Side-chain recognition between a minibinder and HypA

A loop phenylalanine, set among acidic neighbours, is the most distinctive residue of this site on the hydrogenase maturation factor HypA from Chloroflexota.

The target sequence is: MDGGTLKLMHEHALTQTLLELALKNAEGKRIVAVNLLLGEFSDERPEAIQFHWENISKGTQAEGAQLLFRPAQAEMKCLDCEAVFHPKDEEAECPNCKGYRVKLLSGDDVRLESIDVE

The starting design, a minibinder of 67 residues, is: RIEIDADPSPNEVTLRFRVDGEEVEVVARRLPDDGAIVLSARPPPDPAAARFMGRLLRLAYRALRRQ

A model of the two together, with the target as the first chain:
């Protein structure tokens, strides 16, 4: 595994990973749209991903593809009662035990949901 | 008016927001065993303050991750 720092190249490295995955799934077809799930706890900005995508997709089957971002709900696990839940907007309370100690299981990243090909 | 008072350390970030005179506090802490991030909050003093808990949790999580 490359030991380089993801913080310094975080947005570029993320975009490269998404592009590689999209191209793999397209199996050589031209990509016209890329549907991305943006986790509600992610600190990624859609405009930064779009900028890097436009630069690195040149010369590939993804050049000119439209990036579409959809929000994705976070999934949490309560550390007091073990319940797994999707937090409601603006609430941090476990719905089962009303505790406020939770671990984030998902929803802190950007994921490829699907691609539209020609 | 929202004011943020942060108290960061290598493995913990505490954020306190003052909204309309009410203070809301959240903590993001990195666990020593596996580096997983745990989010916790004090019970909010009223429903209006509670509306910012999700935003505060996201800010605390992001602040800790950047360290």
């Amino acid at each position: 595994m490359d030991g380089g720092t993801l913080k310094l190249m975080h947005e570029h490295a993320l975009t490269q990973t998404l592009l590689e995955l999209a191209l793999k799934n397209a199996e050589g077809k031209r990509i016209v749209a890329v549907n991305l799930l943006l986790g509600e706890f992610s600190d990624e900005r859609p405009e930064a991903i779009q900028f890097h995508w436009e630069n690195i997709s040149k010369g590939t089957q993804a050049e000119g593809a439209q990036l579409l971002f959809r929000p994705a709900q976070a999934e949490m696990k309560c550390l007091d009662c073990e319940a797994v839940f999707h937090p409601k907007d603006e609430e941090a309370e476990c719905p089962n035990c009303k505790g406020y100690r939770v671990k984030l299981l998902s929803g802190d990243d950007v994921r490829l949901e699907s691609i539209d090909v020609e | 008016r929202i004011e943020i008072d942060a108290d960061p350390s290598p493995n913990e970030v505490t954020l306190r927001f003052r909204v309309d005179g009410e203070e809301v506090e959240v903590v993001a802490r990195r666990l020593p065993d596996d580096g997983a991030i745990v989010l916790s909050a004090r019970p909010p003093p009223d429903p209006a303050a509670a509306r910012f808990m999700g935003r505060l949790l996201r800010l605390a999580y992001r602040a800790l991750r950047r360290q």

Every structure and outcome here comes from computed predictions, not from measurement. Substitutions always refer to the binder, and each design is made from the best design so far.

1. The first design combines p.Pro44Ala, in a loop, with p.Leu57Tyr, in the helix. Neither original residue has assignable contacts, because the starting design has no reliable placement on the target. Predicted binding is much stronger, and both substitutions are carried forward. Tyr57 lies against target Phe41, Ala92 and Val102 and hydrogen-bonds to the backbone of target Tyr100, a residue that Ala44 only grazes. A ring that covers nonpolar surface while anchoring its hydroxyl is the likelier contributor, although the two changes are not tested separately.

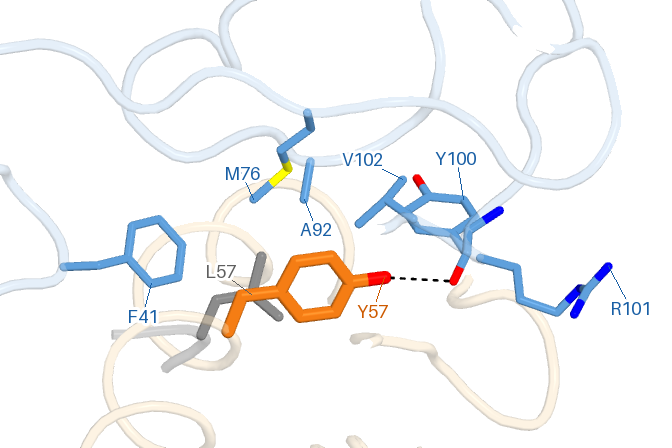
The p.Leu57Tyr substitution, with the old side chain gray, the new one orange and target residues, including Phe41, Ala92, Tyr100 and Val102, blue. Throughout, dashed lines are the polar contacts of just the one model drawn; the discussion ignores those that don't recur across predictions.

2. Next come p.Ser40Arg, in the fourth strand, and p.Tyr61Phe, in the helix. Ser40 rests against target Arg101, while Tyr61 contacts target Phe41, Leu104 and Asp108, hydrogen-bonding to the last. The design comes out far behind in the prediction, with no dependable bound arrangement. Placing one arginine beside another may cause repulsion and crowding, but this pair alone cannot separate that effect from the loss of the hydroxyl.

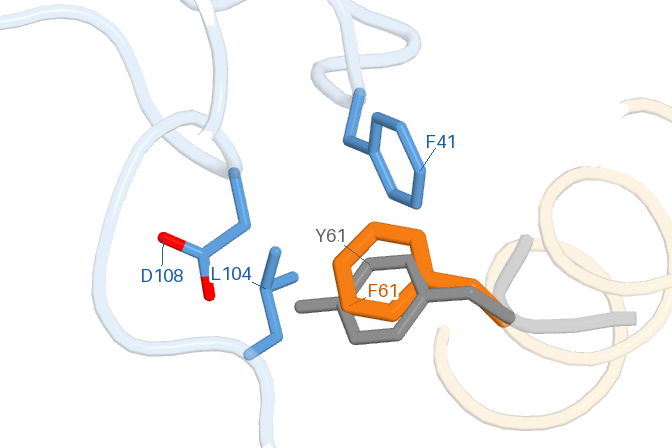
The p.Tyr61Phe substitution beside target Phe41, Leu104 and Asp108.

3. The substitution p.Ile37Val shortens a fourth-strand residue whose backbone hydrogen-bonds to that of target Leu104. Predicted binding is weaker. Val37 only brushes target Val102, Lys103 and Leu104. Elsewhere, binder Ala41 loses its packing against target Tyr100, and binder Met53 its backbone bond to target Glu90. The contacts do not explain how so small a change spreads so far, though isoleucine may help seat the strand.

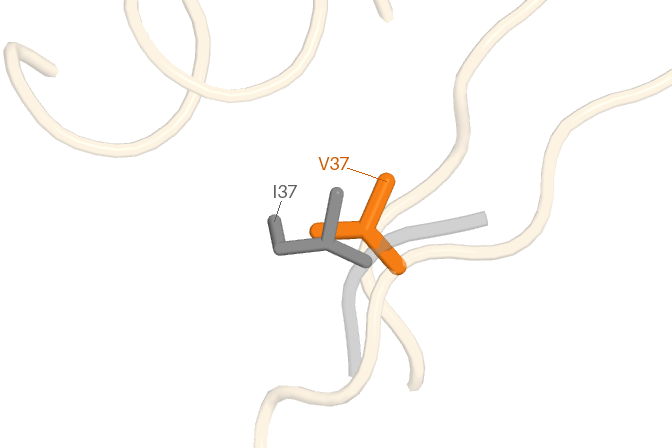
The p.Ile37Val substitution, with no target residue near enough to be drawn.

4. In the helix, p.Ala50Tyr enlarges a residue that lightly touches target Glu90, Glu91 and Tyr100. The prediction puts this design far behind and gives no trustworthy complex. There is probably too little room for an aromatic ring where the helix approaches this target loop.

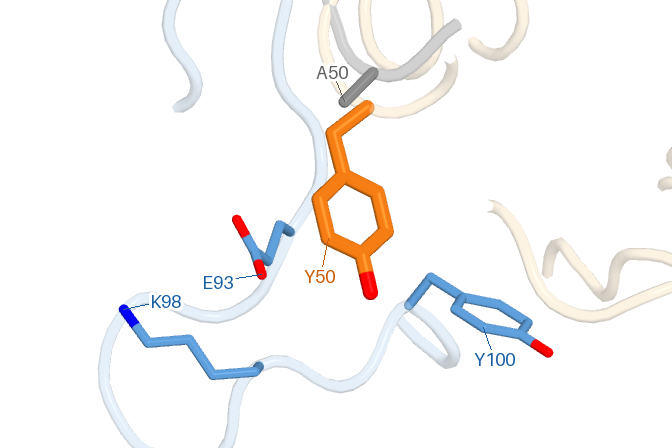
The p.Ala50Tyr substitution with target Glu93, Lys98 and Tyr100.

5. With p.Arg55Asn, a helix arginine in marginal contact with target Glu90 becomes a short, neutral amide. Predicted binding is about the same, and Arg55 stays. Asn55 hydrogen-bonds to target Glu90, but binder Ala41 loses its backbone bond and packing with target Tyr100, and binder Met53 its backbone bond with Glu90. The gain and the losses may roughly cancel.

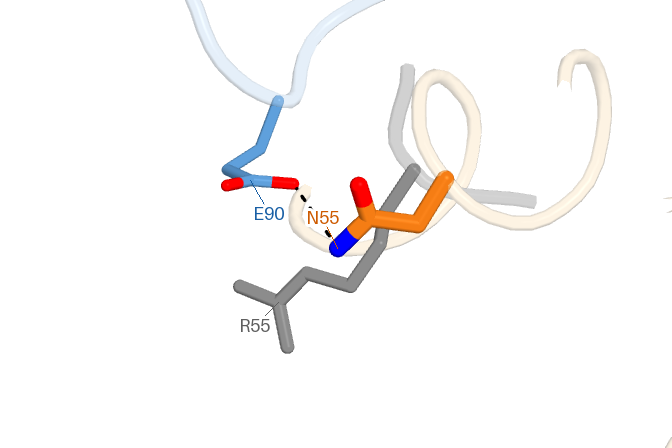
The p.Arg55Asn substitution beside target Glu90.

6. The loop substitution p.Pro45Ile replaces a proline that lies against target Tyr100. Predicted binding is much weaker. Ile45 scarcely reaches that tyrosine, binder Ala41 loses its backbone bond to it, and the salt bridge from binder Arg66 to target Asp43 disappears. Proline probably supplies both a compact surface for the aromatic ring and a backbone constraint that isoleucine cannot reproduce.

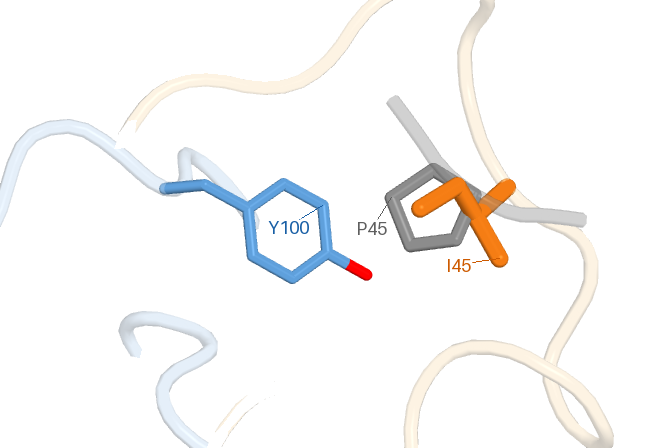
The p.Pro45Ile substitution beside target Tyr100.

7. In the fourth strand, p.Leu39Asp replaces a leucine that contacts target Phe41 and pairs through its backbone with target Val102. This design falls far behind in the prediction and cannot be placed reliably. The likely cost is that of stripping water from a carboxylate and setting it against a nonpolar patch. Aspartate is also a poor strand former.

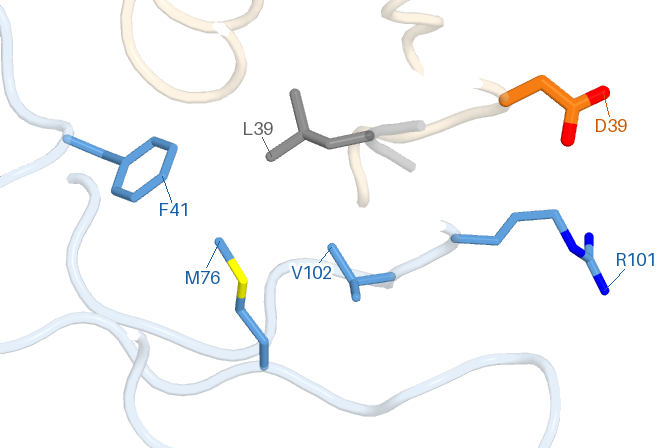
The p.Leu39Asp substitution, overlaid on the earlier pose, with target Phe41, Met76, Arg101 and Val102.

8. Two helix positions change in p.Gly54Gln and p.Tyr57His. Gly54 shares a backbone hydrogen bond with target Glu90, and Tyr57 contacts target Phe41, Ala92, Val102 and the backbone of Tyr100. Predicted binding is far weaker, and no convincing complex emerges. Histidine, shorter and more polar, may fail to reproduce the tyrosine's contacts, or glutamine may fit poorly against the target loop. Neither effect is isolated.

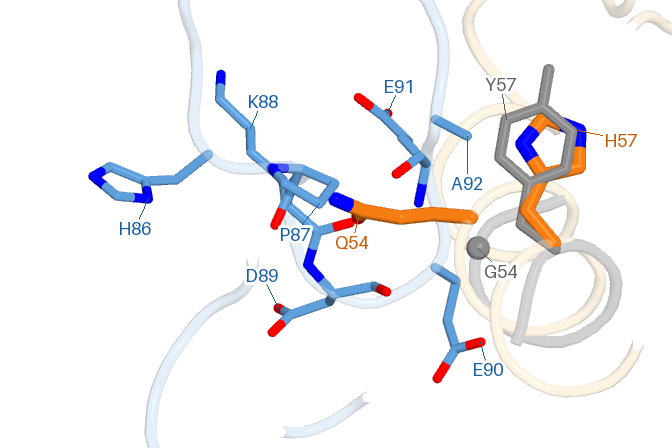
The p.Tyr57His and p.Gly54Gln substitutions, overlaid on the earlier pose, with target residues His86 through Ala92.

9. The substitution p.Ala50Ile puts a branched side chain where the helix alanine skims target Glu90, Glu91 and Tyr100. The design comes out far behind in the prediction, its placement uncertain. Since isoleucine and tyrosine fare alike despite their different chemistry, size is the probable constraint at position 50.

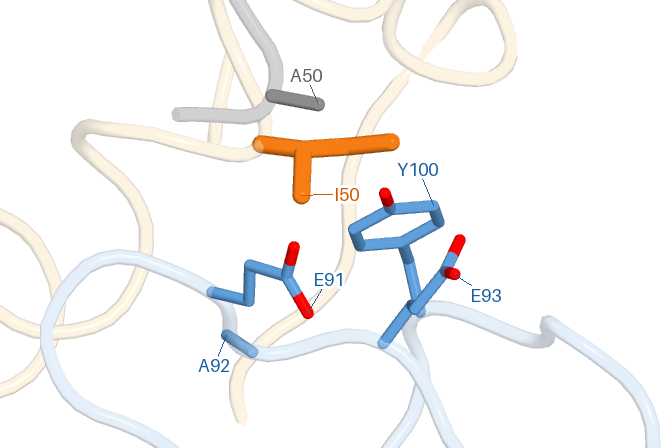
The p.Ala50Ile substitution, overlaid on the earlier pose, with target Glu91, Ala92, Glu93 and Tyr100.

10. Here p.Leu39Asp is paired with p.Arg65His in the helix. Leu39 meets target Phe41 and the backbone of Val102, whereas Arg65 just reaches target Asp108. Predicted binding is much weaker, with no well-defined interface. The aspartate alone has this effect in design 7, so little can be inferred about the histidine.

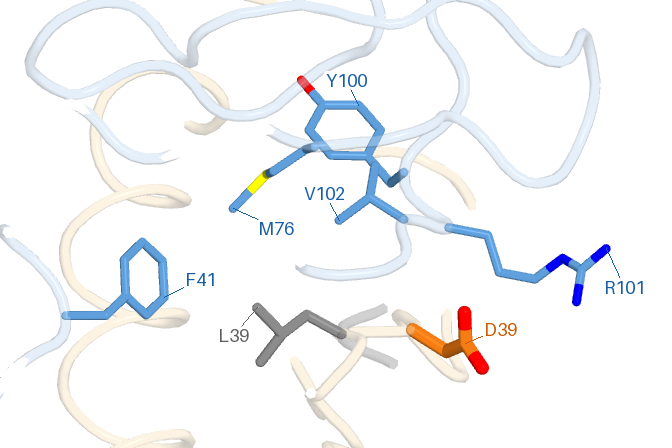
The p.Leu39Asp substitution, overlaid on the earlier pose, near target Phe41, Met76, Tyr100 and Val102.

11. The pair p.Leu39Phe and p.Ala44Arg alters the strand leucine beside target Phe41 and the loop alanine that grazes target Tyr100. The design comes out ahead in the prediction and becomes the best design so far. Phe39 keeps the backbone bond to target Val102 and contacts target Phe41, Met76 and Val102. Arg44 lies along target Lys98 and Tyr100 and hydrogen-bonds to the Lys98 backbone. Binder Val38 gains contact with target Lys103, while binder Ser40 loses its packing with target Arg101, and binder Ala41 its packing and backbone bond with Tyr100. Both larger side chains plausibly cover more of the target, and either could account for the gain.

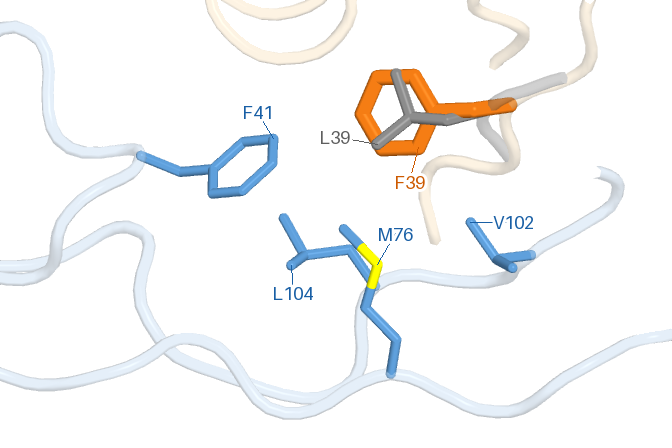
The p.Leu39Phe substitution among target Phe41, Met76, Val102 and Leu104.

12. This design joins p.Pro45Ile to p.Arg62Asp. Pro45 rests on target Tyr100. Arg62, in the helix, forms a salt bridge with target Asp43 and hydrogen-bonds to the backbone of target Glu40 and Ser42. Predicted binding is far weaker, and the binder has no settled position. An aspartate would probably be repelled by this acidic loop, but p.Pro45Ile is already costly by itself, so the share due to charge reversal is unknown.

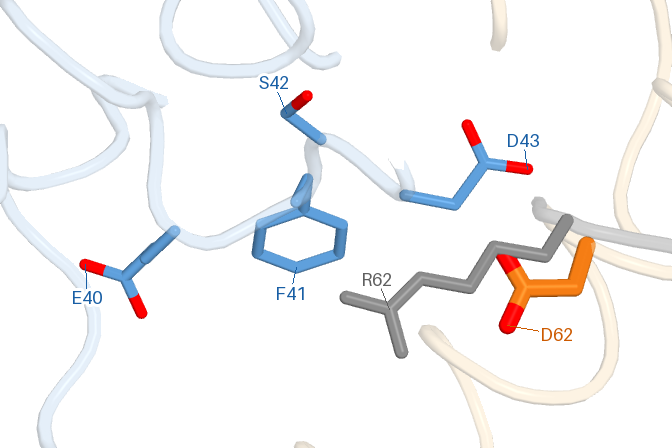
The p.Arg62Asp substitution with target Glu40, Phe41, Ser42 and Asp43.

13. The substitution p.Gly54Leu adds a side chain where the helix meets target Glu90 through a backbone hydrogen bond. Predicted binding is stronger, and the leucine is carried forward. It preserves that bond and fits against target Phe41, Pro87, Glu90 and Glu91. Leucine appears to fill a space between two target loops that glycine leaves empty, and it may also steady the helix.

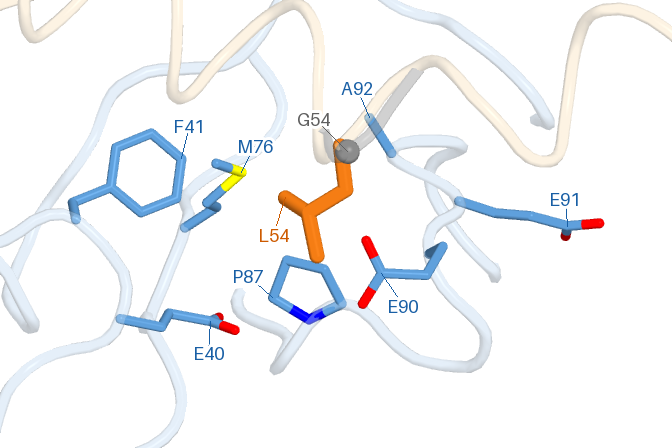
The p.Gly54Leu substitution near target Phe41, Pro87, Glu90 and Glu91.

14. In the helix, p.Arg55Leu accompanies p.Tyr61Phe. Arg55 now forms a salt bridge with target Glu90, and Tyr61 hydrogen-bonds to target Asp108 while touching target Phe41 and Leu104. The design comes out about level in the prediction and is not adopted. Leu55 hardly meets Glu90, and Phe61 keeps the ring contacts without the hydrogen bond. Both polar interactions thus seem dispensable, which points to p.Ser40Arg as the likelier problem in design 2.

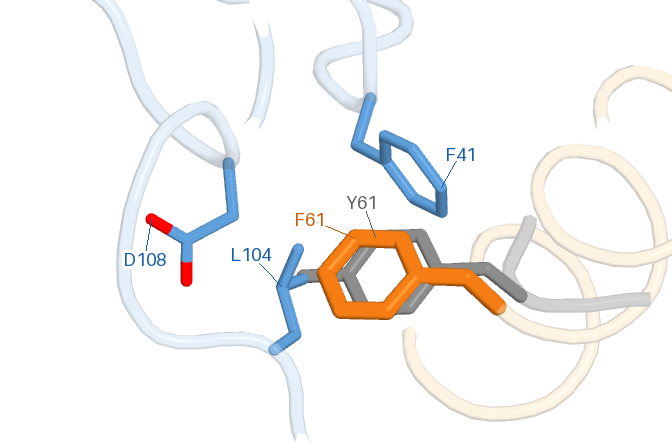
The p.Tyr61Phe substitution with target Phe41, Leu104 and Asp108.

15. The substitutions p.Phe39Glu and p.Leu54Ala change two neighbours of target Phe41. From the strand, Phe39 also contacts target Val102, and from the helix, Leu54 reaches target Pro87, Glu90 and Glu91. Much weaker binding is predicted, without a credible bound structure. Because even glycine at position 54 supports a complex, whereas aspartate at 39 does not, the glutamate is the stronger suspect, though the lost leucine packing may add to the cost.

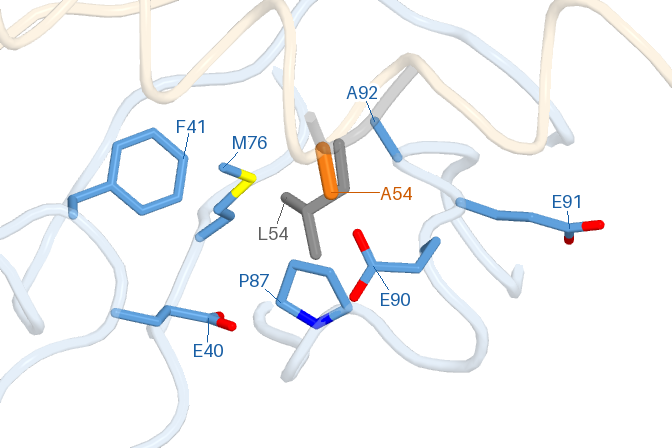
The p.Leu54Ala substitution, overlaid on the earlier pose, near target Phe41, Pro87, Glu90 and Glu91.

16. Toward opposite ends of the helix lie p.Arg51His and p.Arg66Asn. Arg51 skirts target Asp89, Glu90 and Glu91, and Arg66 makes a salt bridge with target Asp43. Predicted binding is essentially unchanged, so both arginines remain. His51 hydrogen-bonds to the Asp89 backbone and leans on Glu91, while Asn66 keeps only a faint contact with Asp43. The changes may offset each other, or these peripheral positions may simply matter little.

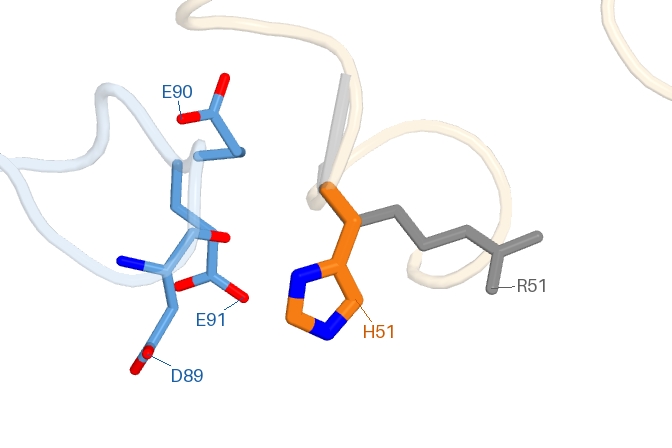
The p.Arg51His substitution beside target Asp89, Glu90 and Glu91.

17. The strand substitution p.Ala41Gly is combined with p.Arg62Phe. Binder Ala41 sits against target Tyr100, and Arg62 touches target Asp43 and hydrogen-bonds to the backbone of target Glu40 and Ser42. The design comes out behind in the prediction. Gly41 retains little contact with Tyr100, and Phe62 meets target Phe41, Ser42 and Asp43 without hydrogen bonds. Binder Pro43 gains contact with Tyr100, but binder Arg44 loses its hold on target Lys98 and its salt bridge with target Glu93. A looser strand end and the loss of arginine's hydrogen-bond donors are both plausible causes.

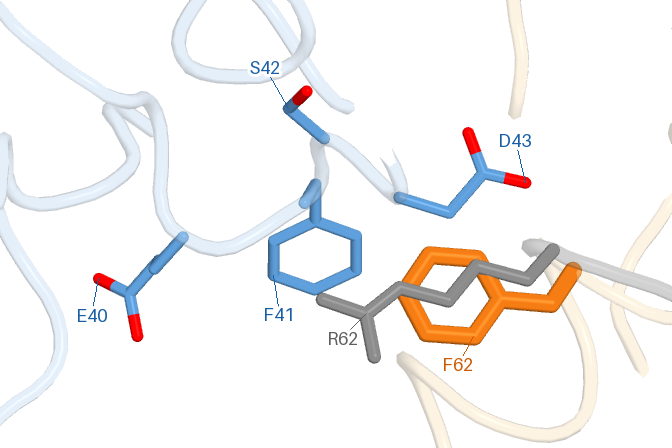
The p.Arg62Phe substitution with target Glu40, Phe41, Ser42 and Asp43.

The best design overall is design 13, which differs from the start by p.Leu39Phe, p.Pro44Arg, p.Gly54Leu and p.Leu57Tyr. Its predicted binding is much stronger than that of the starting design, and its modelled interface is well defined.

Its sequence is: RIEIDADPSPNEVTLRFRVDGEEVEVVARRLPDDGAIVFSARPRPDPAAARFMLRLYRLAYRALRRQ

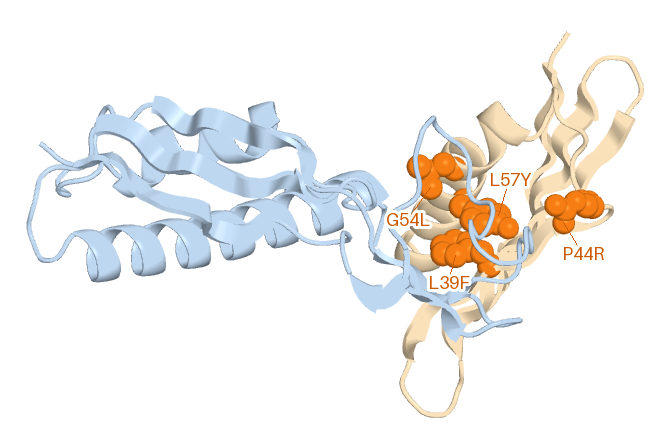
The whole final complex, with the target pale blue, the binder pale orange and side chains that differ from the start as orange spheres.

The predictions favor a binder that surrounds target Phe41 with large nonpolar side chains: phenylalanine at binder position 39, leucine at 54, tyrosine at 57 and an aromatic ring at 61, whose hydroxyl appears optional. Beside this cluster, binder Ile37 and Phe39 pair through their backbones with target Leu104 and Val102. Binder Ala41, Arg44 and especially Pro45 gather around target Tyr100. Binder Arg58 and Arg62 complement the acidic loops bearing target Glu40, Asp43 and Glu90, whereas the arginines at binder positions 51, 55 and 66 seem replaceable.

The predictions disfavor an acidic residue at binder position 39, bulk at 50, valine at 37 and isoleucine in place of Pro45. Arginine at 40, histidine at 57 and removal of Arg62 also warrant caution, although that evidence comes only from paired substitutions.